Engineer: The site is mostly helical, with greasy side chains lying close to charges of both signs. How does a nanobody cover the first while satisfying the second? The target is bacterial ribosomal protein bS20, and both chains are numbered sequentially, without an antibody scheme.

Target: MAQHKQALKRHRQSLKRNARNQHYTSMLRTYVKRARAAIAENPATAGEVIRKATSIIDRVSAKGVIPARTASRKIGRLMKAHAKALAGS

Starting nanobody: EVQLVESGGGLVQPGGSLRLSCAASGFTVRDYLMSWVRQAPGKGLEWVSYIRSRSGLTNYADSVKGRFTISRDNSKNTLYLQMNSLRAEDTASYYCARYGSSPTEGVVWGQGTLVTVSS

Predicted structure:
């Protein structure tokens, strides 16, 4: 009985954690998409949107939702895309 | 008037070290996302590192992790890039950049400082 109750508690906590992770992952995708769109529209004025997107990636990583290496790569790709667009005009 | 002035570039042998400085005027460095970006001869821009406003959280491109360190001295309103274990592929003009904190602010660039890594 006690072991069964503990198993049910662990299951509920796992479901809550998974929903939170999906929320943060979805939010991260949205902000990265917005930042890429801003770069495409006008890279010279995209700085603030880039700042916000990298802030979200850092937060999501700090919560343990994505590994630090994954966050680093996402940031690096976004910053590389912005730098490339600035040079290409 | 907002201005960024980089210095500290020069000729260095592979394995050597340099520290770049970016003196800021017309704004407070701590209040903005500050970044280093480099451009190798004949190549496009490559992001190197940033330091976040206020918190000071740092991030680095994979190509420089473990070798380069971004920092700032708020009392001097100056951004730094410590570059260790330099390699030939680090040869580039290095630019300091301020990222805007509102939709109407663009990226502000310095004029750059040249780093040449050659034996």

Analyst: However plausible they sound, all structures and binding effects here are computed, not measured. Each step is compared with the template, the best design so far.

Engineer: The binder's Leu33, in CDR1, rests against the target's Arg51. What is the expected effect of L33V?

Analyst: It is expected to diminish binding greatly, leaving no reliable pose. Valine may be too short to reach the arginine.

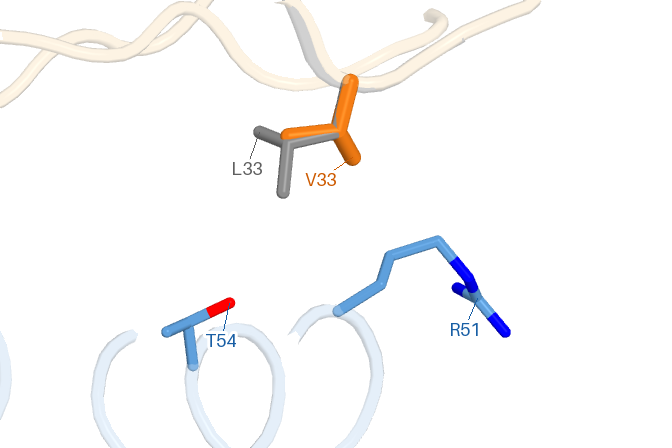
L33V overlaid on the template's pose near Arg51 and Thr54, with the old side chain gray, the new orange and target residues blue. Dashes in these pictures mark polar contacts in a single prediction; the discussion ignores those that don't recur across predictions.

Engineer: Gly106 in CDR3 grazes the target's Ala44. Does binding drop with G106E?

Analyst: No, predicted binding climbs, and this becomes the template. Glu106 packs against Ala44, and the binder's Gly100 gains a backbone hydrogen bond to the target's Glu48. A side chain here may help seat the loop.

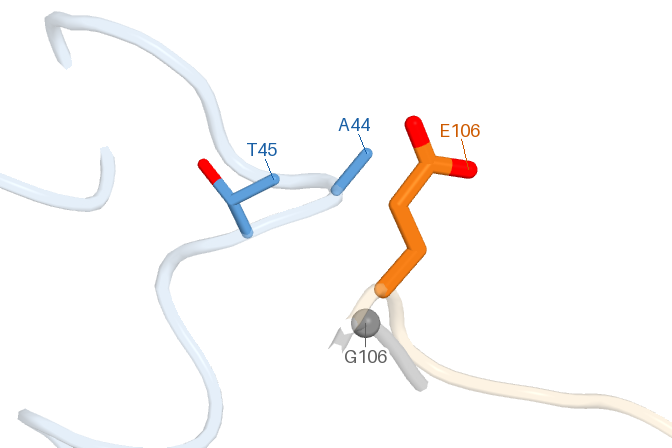
G106E beside the target's Ala44 and Thr45.

Engineer: Leu57 in CDR2 brushes the target's Asp58, while Tyr99 in CDR3 lies against its Gly47, Met79 and His82. How does L57I with Y99W change affinity?

Analyst: It probably lowers it sharply, and no dependable complex emerges. Tryptophan may be too bulky, though either swap could be responsible.

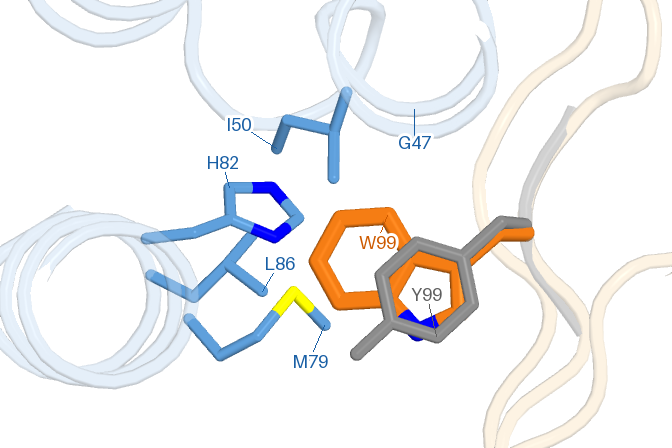
Y99W overlaid on the template's pose near the target's Gly47, Met79 and His82.

Engineer: Tyr50 in CDR2 covers the target's Thr54, Ile75 and Met79 and hydrogen-bonds to Asp58. Should Y50I, together with Y99S, go into affinity maturation?

Analyst: No, the pair is predicted to undermine binding badly, with no credible pose. Losing both rings presumably strips away much of the packing.

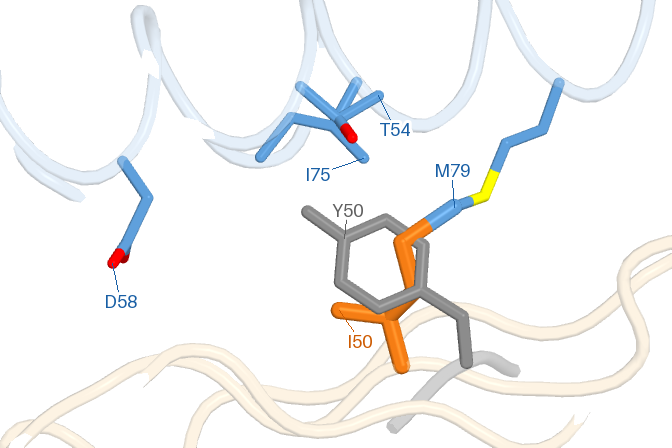
Y50I with the target's Thr54, Asp58, Ile75 and Met79.

Engineer: What does Y99D alone do, replacing the ring against Gly47, Met79 and His82?

Analyst: It reduces predicted affinity steeply, and the binding geometry becomes uncertain. Aspartate likely offers too little surface and brings charge to a largely nonpolar patch.

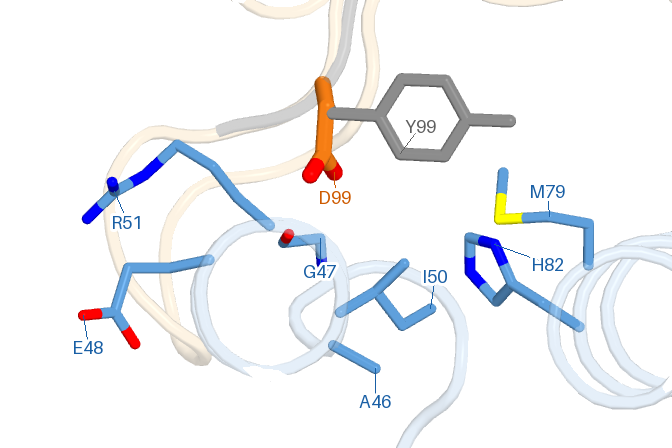
Y99D overlaid on the template's pose near the target's Gly47, Ile50, Met79 and His82.

Engineer: Leu57 skims Asp58, and Glu106 leans on Ala44. Does L57N with E106G weaken binding?

Analyst: Yes, in the prediction it does. Asn57 finds no lasting contact, Gly106 only grazes Ala44 and Thr45, and the binder's Asn59 loses its hydrogen bond to Asp58. Undoing the earlier gain probably contributes.

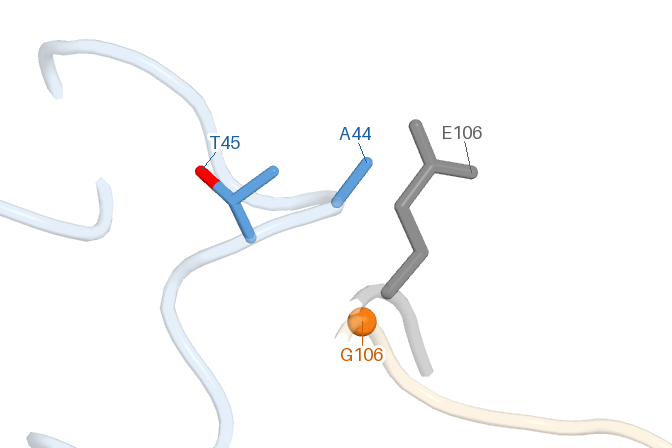
E106G beside the target's Ala44 and Thr45.

Engineer: Arg52 in CDR2 hydrogen-bonds to the target's Thr54 and Arg51 backbone, touches Ser55 and salt-bridges Asp58, which Tyr50 also binds. What should we expect from Y50Q with R52K?

Analyst: Much diminished binding is expected, without a trustworthy pose. Lysine keeps the charge but has fewer hydrogen-bond donors, and glutamine lacks the ring. Either could matter.

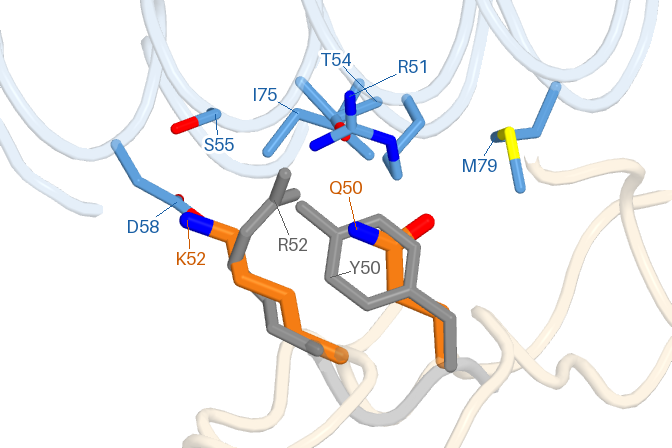
Y50Q and R52K near the target's Arg51, Thr54, Asp58 and Ile75.

Engineer: In CDR3, Ser101 lightly touches the target's Glu48 and Arg51, and Val107 makes a backbone hydrogen bond with Ala44. Does binding drop with S101N and V107I?

Analyst: No, it climbs in the model, and both enter the template. Asn101 hydrogen-bonds to Arg51, Ile107 packs against Gly47, and the binder's Leu45 reaches the target's Leu86. The Gly100 bond and some tyrosine packing lapse. The longer side chains may fit better, but their shares cannot be separated.

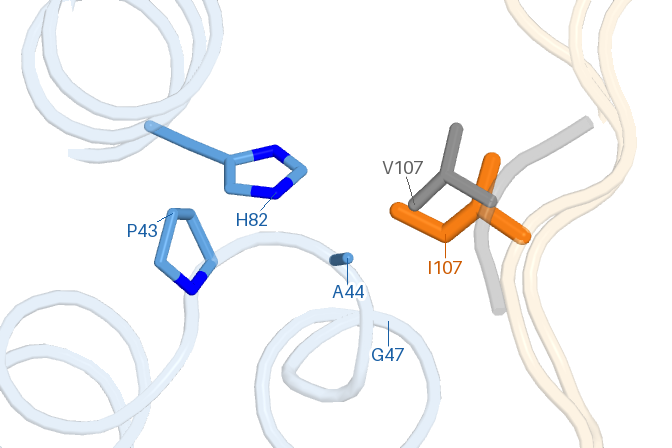
V107I near the target's Ala44 and Gly47.

Engineer: Tyr99 now contacts Gly47, Ile50 and Met79, and Gly100 skirts Gly47, Glu48 and Arg51. How does Y99F with G100D change affinity?

Analyst: It probably lowers it a great deal, and no pose is convincing. Aspartate may crowd the helix or repel Glu48, so this does not establish that the tyrosine hydroxyl is needed.

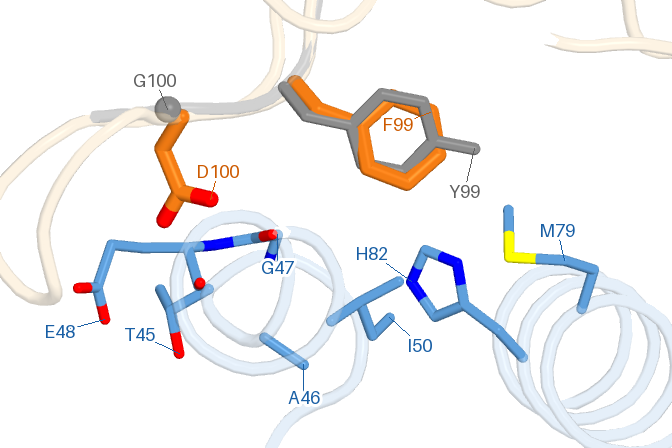
Y99F and G100D overlaid on the template's pose near the target's Gly47, Glu48 and Met79.

Engineer: Tyr50 sits on Thr54 and Ile75 and bonds to Asp58, with Tyr99 as before. Should Y50R with Y99L go forward?

Analyst: No, modelled binding suffers heavily, with no secure placement. Arginine could in principle pair with Asp58, but neither replacement is likely to reproduce an aromatic face.

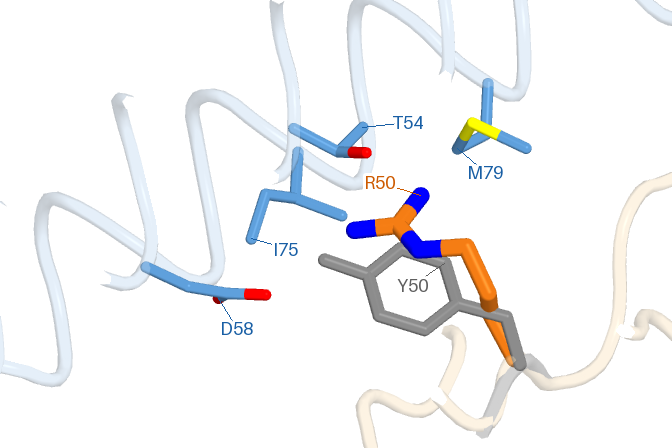
Y50R overlaid on the template's pose near the target's Thr54, Asp58 and Ile75.

Engineer: Arg52 still engages Arg51, Thr54, Ser55 and Asp58, and Leu57 now packs against Asp58. What do R52Q and L57T do?

Analyst: They raise predicted affinity and join the template. Gln52 hydrogen-bonds to Thr54 and Asp58 and touches Ser55, while Thr57 stays against Asp58. The Gly100 bond and lost tyrosine packing return. A neutral amide may avoid repulsion from Arg51, and threonine may suit the polar surroundings, but neither swap is isolated.

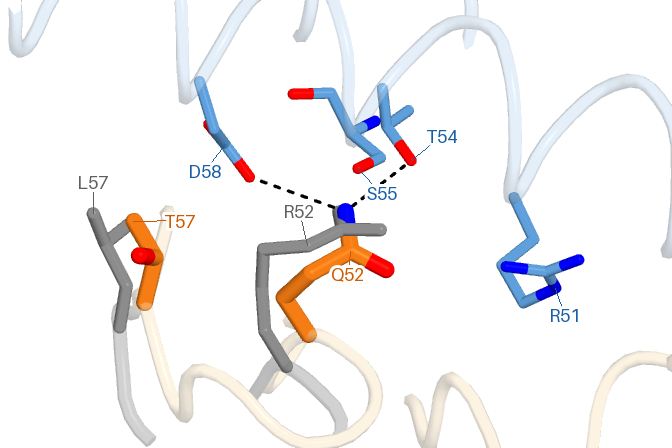
R52Q and L57T near the target's Arg51, Thr54, Ser55 and Asp58.

Engineer: Pro103 in CDR3 rests on Glu48, and Glu106 on Ala44 and Thr45. Does P103Q with E106Y weaken binding?

Analyst: No, predicted binding looks unaffected, so the template stays. Tyr106 keeps both contacts, Gln103 only brushes Thr45, Glu48 and Val49, and the Gly100 bond goes. Position 106 may need packing more than charge.

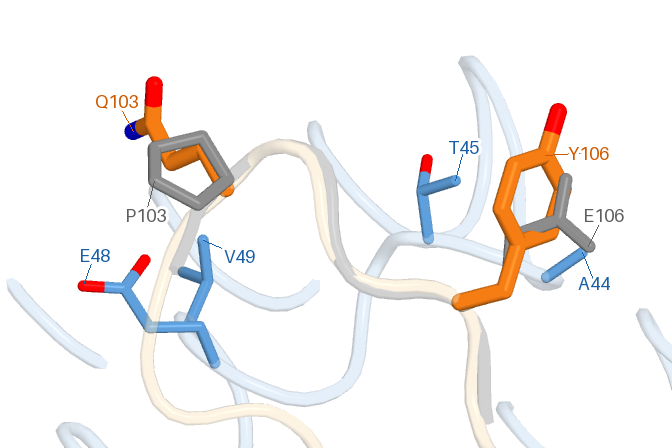
P103Q and E106Y near the target's Ala44, Thr45 and Glu48.

Engineer: Asn101 hydrogen-bonds to Arg51. What is the expected effect of N101Q?

Analyst: Essentially none is expected, and it is not kept. Gln101 merely grazes Glu48 and Arg51, while Ile107 gains packing against Ala44. The hydrogen bond seems dispensable, or is offset.

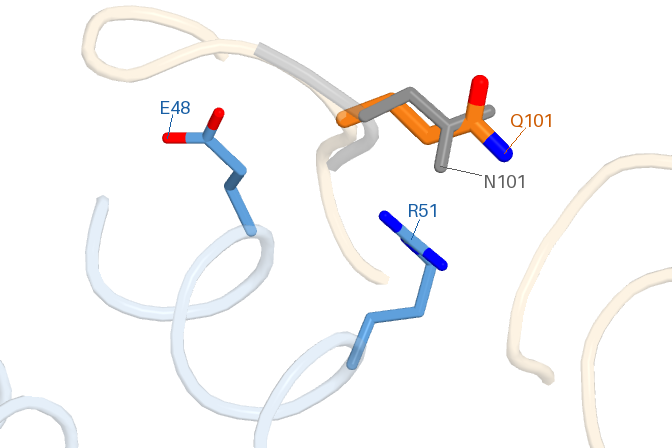
N101Q beside the target's Glu48 and Arg51.

Engineer: Tyr50 and Tyr99 both touch Met79, and between them span Gly47, Ile50, Thr54, Asp58, Ile75 and His82. Does binding drop with Y50L and Y99V?

Analyst: Yes, predicted binding drops sharply, and the nanobody sits differently. Leu50 retains only Ile75, and Val99 meets Arg51 instead. Greasiness alone apparently cannot replace the rings.

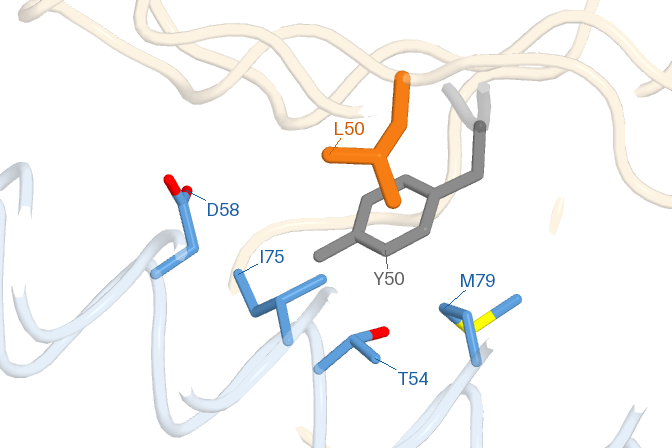
Y50L with the target's Thr54, Asp58, Ile75 and Met79.

Engineer: In CDR1, Leu33 leans on Arg51, and Ser35 just reaches Met79. How does L33R with S35G change affinity?

Analyst: It probably lowers it severely, with no reliable docking. Arg33 would put positive charge beside Arg51, although glycine might also loosen the binder's strand.

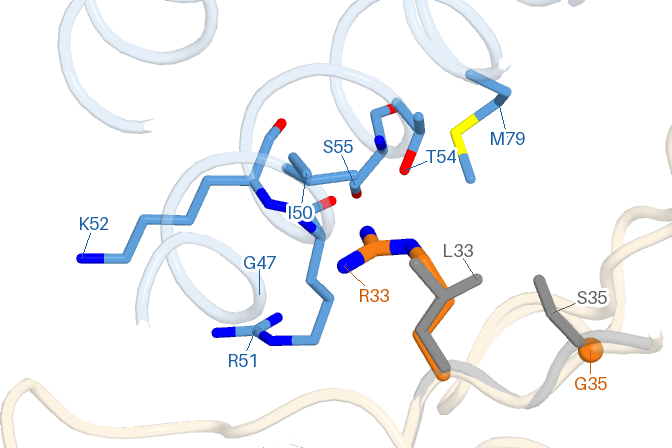
L33R and S35G overlaid on the template's pose near the target's Arg51 and Met79.

Engineer: Ser35 brushes Met79, and Pro103 rests on Glu48. Should S35I with P103R go into maturation?

Analyst: It is optional, since predicted binding is about the same, and the template stands. Arg103 salt-bridges Glu48 and Tyr99 hydrogen-bonds to His82, but Ile35 still only brushes Met79 and the Gly100 bond is lost. The gains and the loss may cancel.

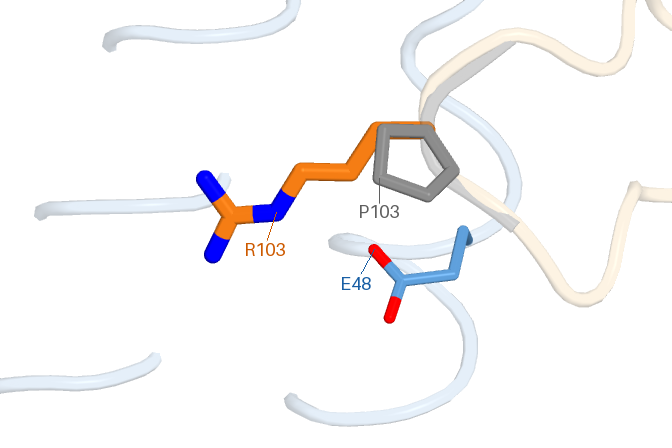
P103R beside the target's Glu48.

Engineer: Which design comes out best?

Analyst: The one carrying R52Q, L57T, S101N, G106E and V107I. It is predicted to bind far better than the start, with a confidently modelled interface.

Its sequence: EVQLVESGGGLVQPGGSLRLSCAASGFTVRDYLMSWVRQAPGKGLEWVSYIQSRSGTTNYADSVKGRFTISRDNSKNTLYLQMNSLRAEDTASYYCARYGNSPTEEIVWGQGTLVTVSS

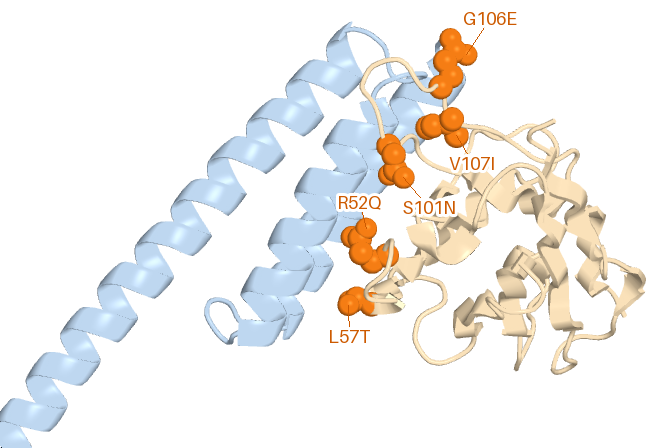
The final complex, with the target pale blue, the binder pale orange and side chains changed from the start as orange spheres.

Engineer: So what does this target want?

Analyst: The predictions favor the binder's Tyr50 and Tyr99 over the target's patch around Ile50, Ile75 and Met79. Every variant replacing either fares far worse, though only Y99D is isolated. They also favor Leu33 against Arg51, and neutral polar Gln52, Thr57 and Asn59 around Asp58.

In CDR3, they favor a side chain at 106 that packs against Ala44, and the pairing of Asn101 with Ile107, while 101 and 103 tolerate some variation. Framework residues Leu45, Trp47, Lys65 and Trp109 also contact the target but go untested. The predictions argue against shrinking the tyrosines, shortening Leu33 or putting aspartate at 99, and less certainly against arginine at 33 or aspartate at 100.